# A nanobody on an arginine-rich strand face of a Pontibacter DUF4352 protein

The surface covered here is a face of β-strands, rich in arginine, with a glycine-lined patch at one side. It belongs to a DUF4352 domain-containing protein from Pontibacter, and the binder is a nanobody. Structures and outcomes alike were computed, not measured in a laboratory.

Target sequence: MKTKLTLTCAIAALAALASCGKKDEVAPKPIAVDKTVEFKVFASKDYSKSYQADDEVRIYLSIRRRNKKTLESTVVFDTTFYKKLKELPLESNPITINKKISNVIVEDEWVDIGSGARVGGFGYGGTQPFPEDETVKSIEVEW

Starting nanobody: DVQLVESGGGLVQPGGSLRLSCAASESMFEFRPMAWYRQGPGEQRELVAVITPNGVAKYADSVKGRFTISRDNAKNMVYLLMSNLRPEDTAVYYCNRDGVGPWGQGTQVTVSS

The predicted pose of the binder on its target:
């Protein structure tokens, strides 16, 4: 069902600042905010002269919206890609991937951010929540 | 291609226990959250438990304290230990990459006296 309850308040701040209706006769409306995840993928060193230059790093990136009551998730973004270590740029010029998550209702859901990297038998990764009071979150994936 | 094969289901009496297994053919398994879902007769599929890559588990309220999800990243396995089973736990159980397809065939659990 499409409603206008959220249309009068497009606020990045938490609900305490959004008093768009009269309190006497209007039900509280949820605060919806847009959020952006910025993934930065880079090498800790220049691998072009390394004996590992042709080793493959496997990168996993994901974004999910997760319902606070049911724990069910909706995938916003989920990708896996591969690079040779010699092709991975340094932090000064990282591979950057930006993803917008529209209309997050922080009272009802949270956003899970996943990232990981693997070369051969060694890897790291995990998930972390997008902080509710932020609208942009930068995630670094460094090898 | 990703394949998920569930096993370990069966017929059990109320109060009994079962251990479900899920074998995953997934090259990035250790980075992905994994989950068990179930679908009862005439019901929609529902989340039962989810486990992070690092082994942190969360459970649906209906199974907290009775079910335990675990994973073995070296073997690409996910498990669901089900204890104190009830008739309402009767369902086809599926493991999944936390809602990301594909889905396996599932394994039937029937709790009946």

Numbering is sequential along each chain, not an antibody scheme. On the target, R58, R64, R66 and R118 supply positive charge, E72 and D78 supply negative charge, and Y60, L71 and Y124 offer greasy or aromatic surface beside G116, G123, G125 and G126. In the starting model, the binder's CDR1 lies along R58, Y60 and the glycine patch, its CDR2 reaches L71 and G126, and its CDR3 meets R64, R66 and S73. Each design below carried one mutation and was compared with the incumbent, the best design up to that point.

## 1. E30->I

This mutation replaced an acidic CDR1 residue with a branched, greasy one. It is predicted to be harmful, and the starting design remained the incumbent. The binder's E30 had lain against the target's R118 and formed a salt bridge with it. The model did not place the variant reliably, so its new contacts cannot be read. A likely reason for the loss is that isoleucine has no charge to offer an arginine.

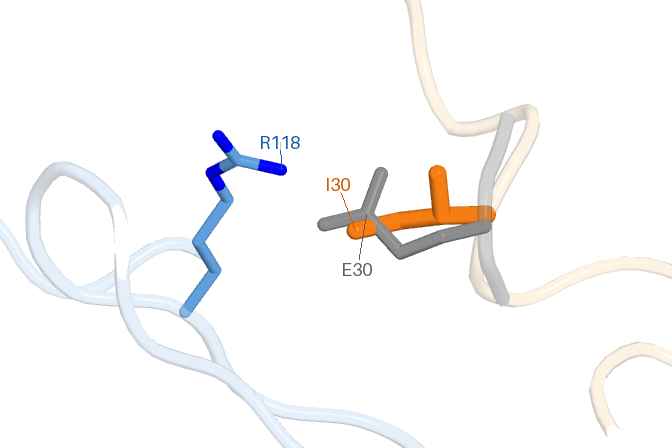
E30->I near the target's R118, with the old side chain in gray, the new one in orange, target residues in blue, and the variant laid onto the earlier design's pose. Dashes in these pictures mark polar contacts in a single prediction; the text counts only contacts that most of the models share.

## 2. K58->Y

Here a CDR2 lysine became tyrosine. The mutation is expected to enhance affinity by a large margin, and this design became the incumbent. K58 had rested on the target's L71; Y58 kept that contact and added W110. Elsewhere, the backbone hydrogen bond from the binder's D98 to S73 disappeared. The gain plausibly reflects an aromatic ring suiting a leucine and a tryptophan better than a charged, flexible chain does.

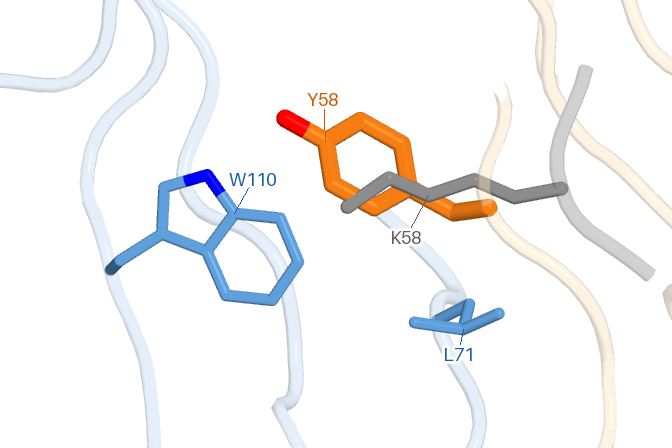
K58->Y beside the target's L71 and W110.

## 3. F31->P

The third mutation put proline in place of a CDR1 phenylalanine. Its predicted effect is strongly harmful, so the incumbent stood. F31 had been a central contact, touching the target's Y60, G116, A117, R118, Y124 and G125. With proline, the model gave no dependable placement. Proline is smaller and has no aromatic ring, which probably leaves much of that broad contact unfilled.

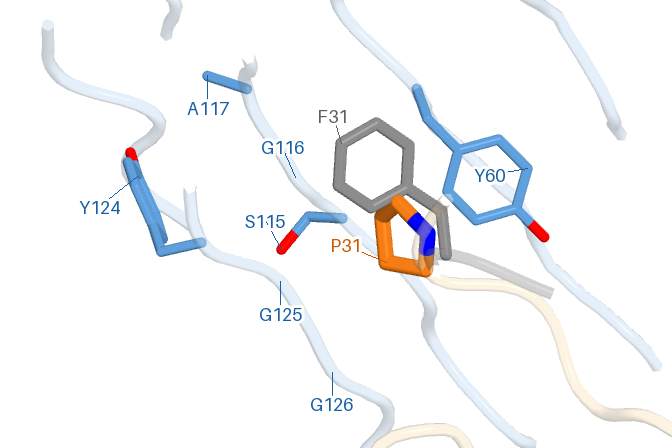
F31->P among the target's Y60, S115, G116, A117, Y124, G125 and G126.

## 4. Y59->H

Next to the new tyrosine in CDR2, Y59 was changed to histidine. This is predicted to be harmless, with no real difference either way, and the incumbent was kept. Y59 made only glancing contact with the target's L71, and H59 did the same. A residue at the margin of an interface probably has little to lose when one ring replaces another.

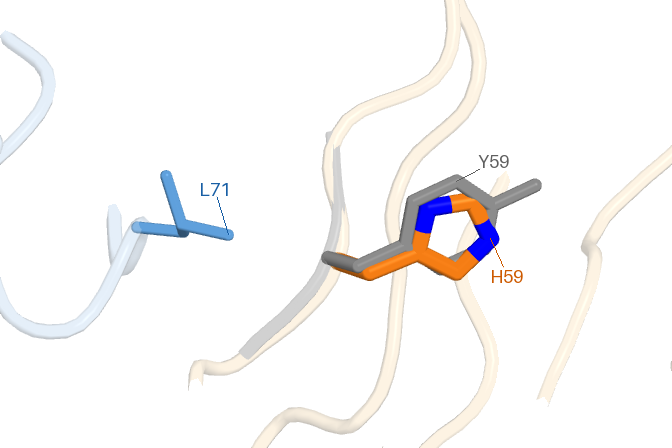
Y59->H near the target's L71.

## 5. Y58->R

This design returned to position 58 in CDR2 and tried arginine. It is expected to reduce affinity, and the incumbent held its place. R58 of the binder still lay against the target's L71 and W110 and even gained a salt bridge with D112. But it also brought a positive charge close to the target's R66, and the binder's L47 lost its contact with E72. The repulsion from R66 may have outweighed the new salt bridge.

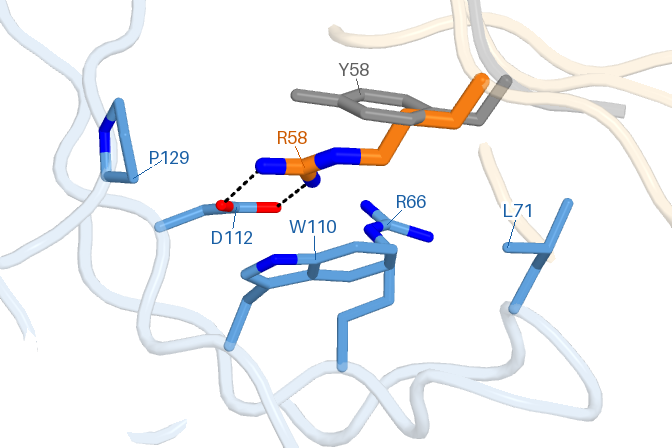
Y58->R with the target's R66, L71, W110, D112 and P129.

## 6. R97->Q

In CDR3, arginine 97 was exchanged for neutral glutamine. The mutation is predicted to be helpful, and the design took over as the incumbent. R97 had contributed a backbone hydrogen bond to the target's R64; Q97 kept only a slight touch there. The contacts therefore do not explain the improvement. One possibility is that removing a positive charge eased the approach to an arginine-rich surface.

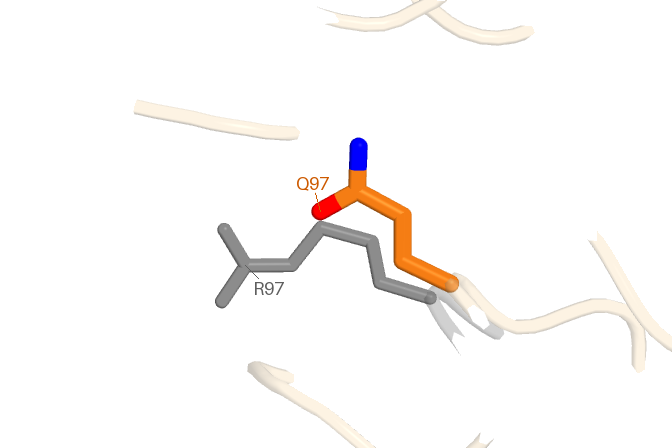
R97->Q in CDR3, where no target residue is close enough to be drawn.

## 7. V50->I

V50, at the start of CDR2, was enlarged to isoleucine. Small as the change looks, it is predicted to be severely harmful, and the incumbent was retained. Both side chains only grazed the target's R66 and L71. The visible difference was elsewhere: the binder's P33 lost its contact with R64. Perhaps the extra bulk shifted neighboring parts of the binder, though the contacts do not prove it.

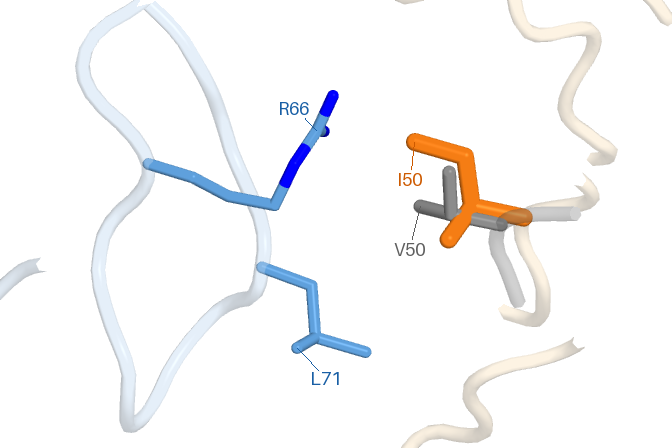
V50->I near the target's R66 and L71.

## 8. Y58->E

Position 58 was tested again, this time with glutamate. A large loss of affinity is expected, so the incumbent did not change. Y58 had covered both L71 and W110 of the target, whereas E58 kept only L71. Although there are arginines nearby, no salt bridge appeared to repay the loss. A charged chain without a ring is probably a poor partner for this greasy, aromatic spot.

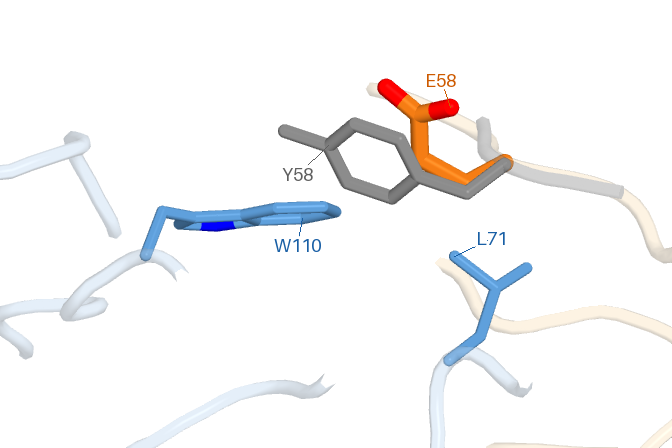
Y58->E beside the target's L71 and W110.

## 9. D98->T

This mutation swapped the CDR3 aspartate for threonine, which is similar in size but uncharged. It is predicted to be very harmful, and the incumbent survived. D98 had formed salt bridges with the target's R64 and R66, lain against R64 and hydrogen-bonded to S73. The variant could not be placed with any certainty. Losing the negative charge between two arginines is the likeliest cause.

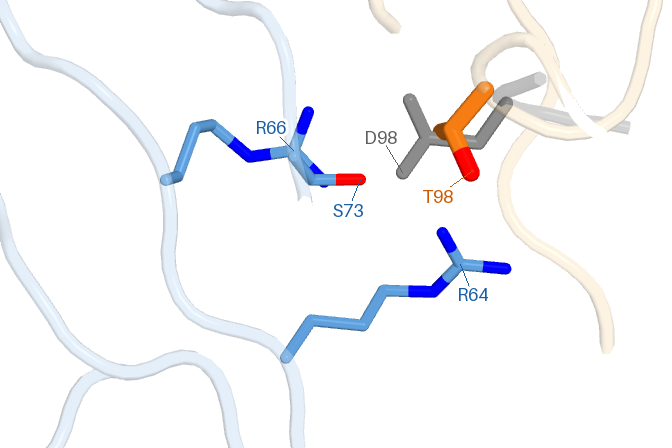
D98->T near the target's R64, R66 and S73, with the variant laid onto the earlier design's pose.

## 10. M28->R

Methionine 28, in CDR1, was replaced by arginine. The prediction is a large drop in affinity, and the design was not carried forward. M28 had sat against the target's R58 and Y60. No trustworthy arrangement emerged for the arginine version. Placing a positive charge where the target already presents R58 would be expected to cause repulsion.

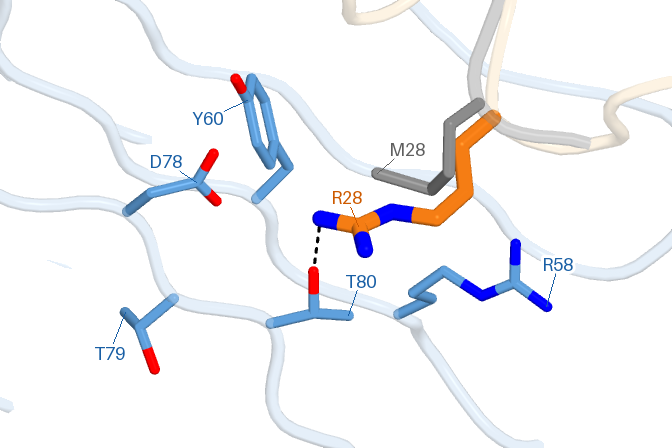
M28->R among the target's R58, Y60, D78, T79 and T80.

## 11. D98->Y

At CDR3 position 98, the aspartate now gave way to tyrosine. This too is predicted to be strongly harmful, leaving the incumbent in place. The salt bridges to the target's R64 and R66 and the hydrogen bond to S73 were all at stake, and the model offered no settled pose for Y98. Tyrosine is bulkier and carries no negative charge, so it probably cannot stand in for aspartate between the arginines.

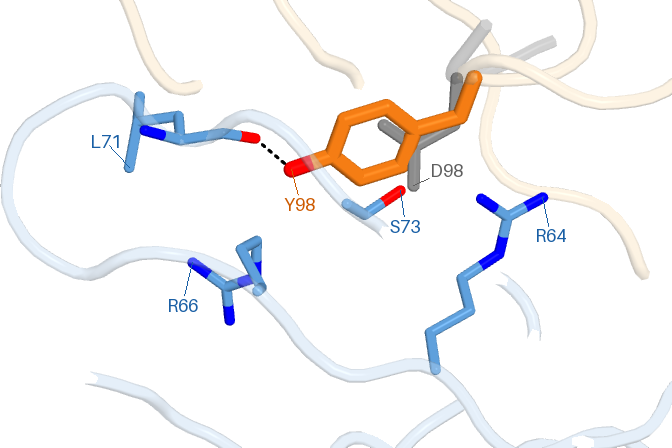
D98->Y with the target's R64, R66, L71 and S73.

## 12. F31->I

Phenylalanine 31 in CDR1 was changed to isoleucine, which is still greasy but not aromatic. It is expected to reduce affinity greatly, and the incumbent remained. F31 had been touching the target's Y60, G116, A117, Y124 and G125; where I31 would sit was left uncertain. Since isoleucine keeps the hydrophobic character, the result suggests that the flat aromatic ring itself matters here.

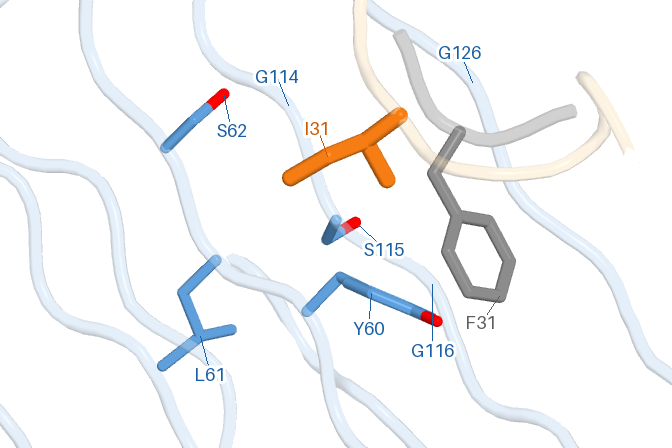
F31->I with the target's Y60, L61, S62, G114, S115, G116 and G126.

## 13. R32->K

This was a like-for-like charge swap in CDR1, arginine to lysine. Even so, it is predicted to be harmful, and the incumbent was left unchanged. R32 had rested on the target's Y60 and formed a salt bridge with D78. K32 kept the tyrosine but lost the salt bridge. Positive charge alone seems not to be enough; lysine's different shape may fail to hold the aspartate.

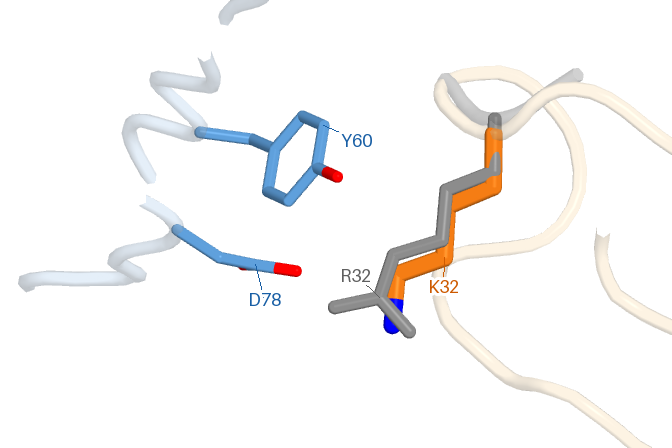
R32->K near the target's Y60 and D78.

## 14. E30->Q

Glutamate 30 in CDR1 became glutamine, nearly the same shape without the charge. The mutation is expected to reduce affinity, and the incumbent was preserved. E30 had held the target's R118 in a salt bridge, while Q30 made only passing contact with it. Because size hardly changed, the negative charge is the probable source of the difference.

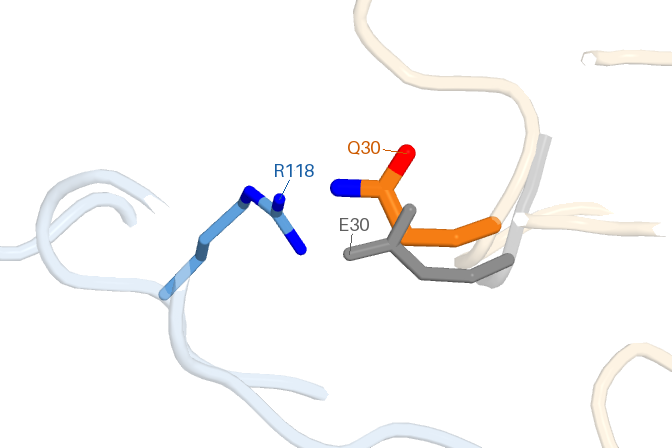
E30->Q near the target's R118.

## 15. Y58->F

The CDR2 tyrosine at position 58 was trimmed to phenylalanine, removing only its hydroxyl group. Predicted harm was large, and the incumbent kept its tyrosine. Both side chains lay against the target's L71 and W110, so the contacts do not account for the result. The hydroxyl is the only chemical difference and presumably matters, but its role is not visible.

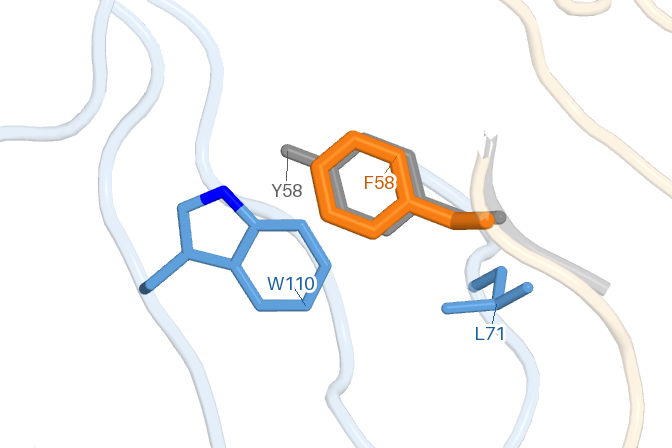
Y58->F beside the target's L71 and W110.

## 16. S27->Q

Serine 27, at the edge of CDR1, was lengthened to glutamine. It is predicted to be harmless, neither gaining nor losing appreciably, and the incumbent stayed. S27 had only brushed the target's R58, and Q27 found no lasting contact at all. With so little at stake, a longer neutral side chain probably had nothing to disturb.

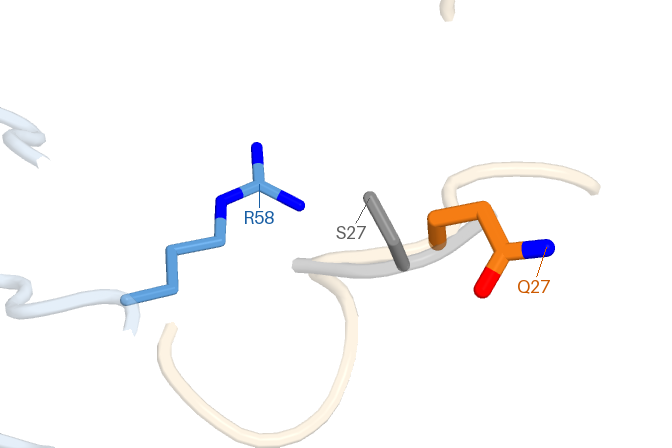
S27->Q near the target's R58.

## 17. D98->G

Here the CDR3 aspartate was cut back to glycine, which has no side chain. The predicted outcome is severe harm, and the incumbent was not displaced. D98 had paired with the target's R64 and R66 and hydrogen-bonded to S73. Glycine can offer none of those side-chain interactions, and the model did not settle on a clear placement. Missing negative charge again seems the simplest explanation.

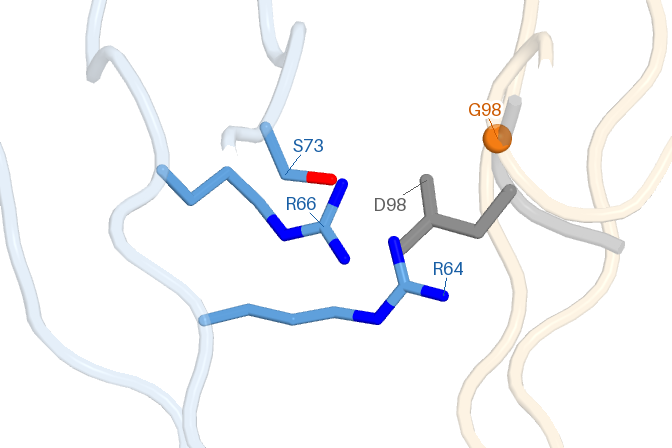
D98->G near the target's R64, R66 and S73.

## 18. M28->D

Methionine 28 in CDR1 was changed to aspartate. This is predicted to be helpful, and the design became the incumbent. M28 had lain against the target's R58 and Y60; D28 gave up the tyrosine but formed a salt bridge with R58. The binder's F31 also lost its contact with G125. An acid facing an arginine is a plausible reason for the net gain.

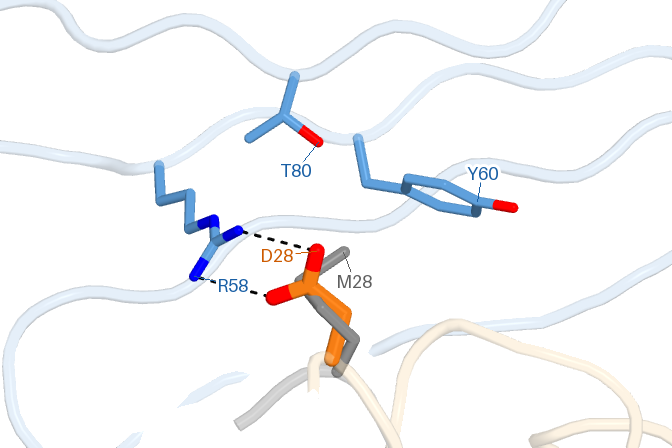
M28->D near the target's R58, Y60 and T80.

## The best design

The overall best design is the one carrying K58->Y, R97->Q and M28->D together. It is predicted to bind far better than the starting nanobody.

Final sequence: DVQLVESGGGLVQPGGSLRLSCAASESDFEFRPMAWYRQGPGEQRELVAVITPNGVAYYADSVKGRFTISRDNAKNMVYLLMSNLRPEDTAVYYCNQDGVGPWGQGTQVTVSS

Its modelled interface is confident. D28, E30 and D98 form salt bridges with the target's R58, R118, and the pair R64 and R66, while R32 does so with D78. F31 sits against Y60, G116 and A117, and Y58 covers L71 and W110. Within CDR2, N54 also hydrogen-bonds to the backbone of T127.

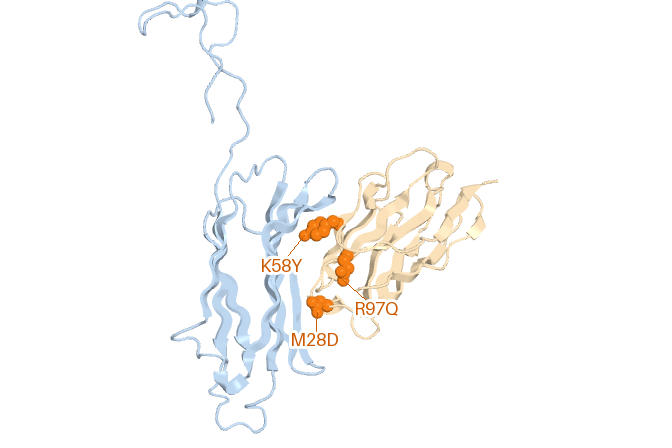
The whole final complex, with the target in pale blue, the binder in pale orange, and the side chains that differ from the start as orange spheres.

## What this target wants from a binder

The predictions favor acids opposite the target's arginines. At binder position 98, aspartate outperformed threonine, tyrosine and glycine; at position 30, glutamate outperformed glutamine and isoleucine. At position 28, aspartate was favored over methionine, and arginine was strongly disfavored.

They also favor aromatic side chains at two places. Position 31 calls for phenylalanine against Y60 and the glycine patch, since neither proline nor isoleucine sufficed. Position 58 calls for tyrosine over L71 and W110; lysine, arginine, glutamate and even phenylalanine did worse, so a ring alone is not enough, for reasons the contacts leave open.

Position 32 favors arginine over lysine, apparently for its salt bridge with D78. Position 50 favors valine, and extra bulk there is best avoided. Glutamine was preferred to arginine at position 97, but that rests on one unexplained comparison. Positions 27 and 59 tolerated the single change tried at each. Above all, the predictions advise against adding positive charge near R58 or R66 and against removing the acids that already pair with arginines.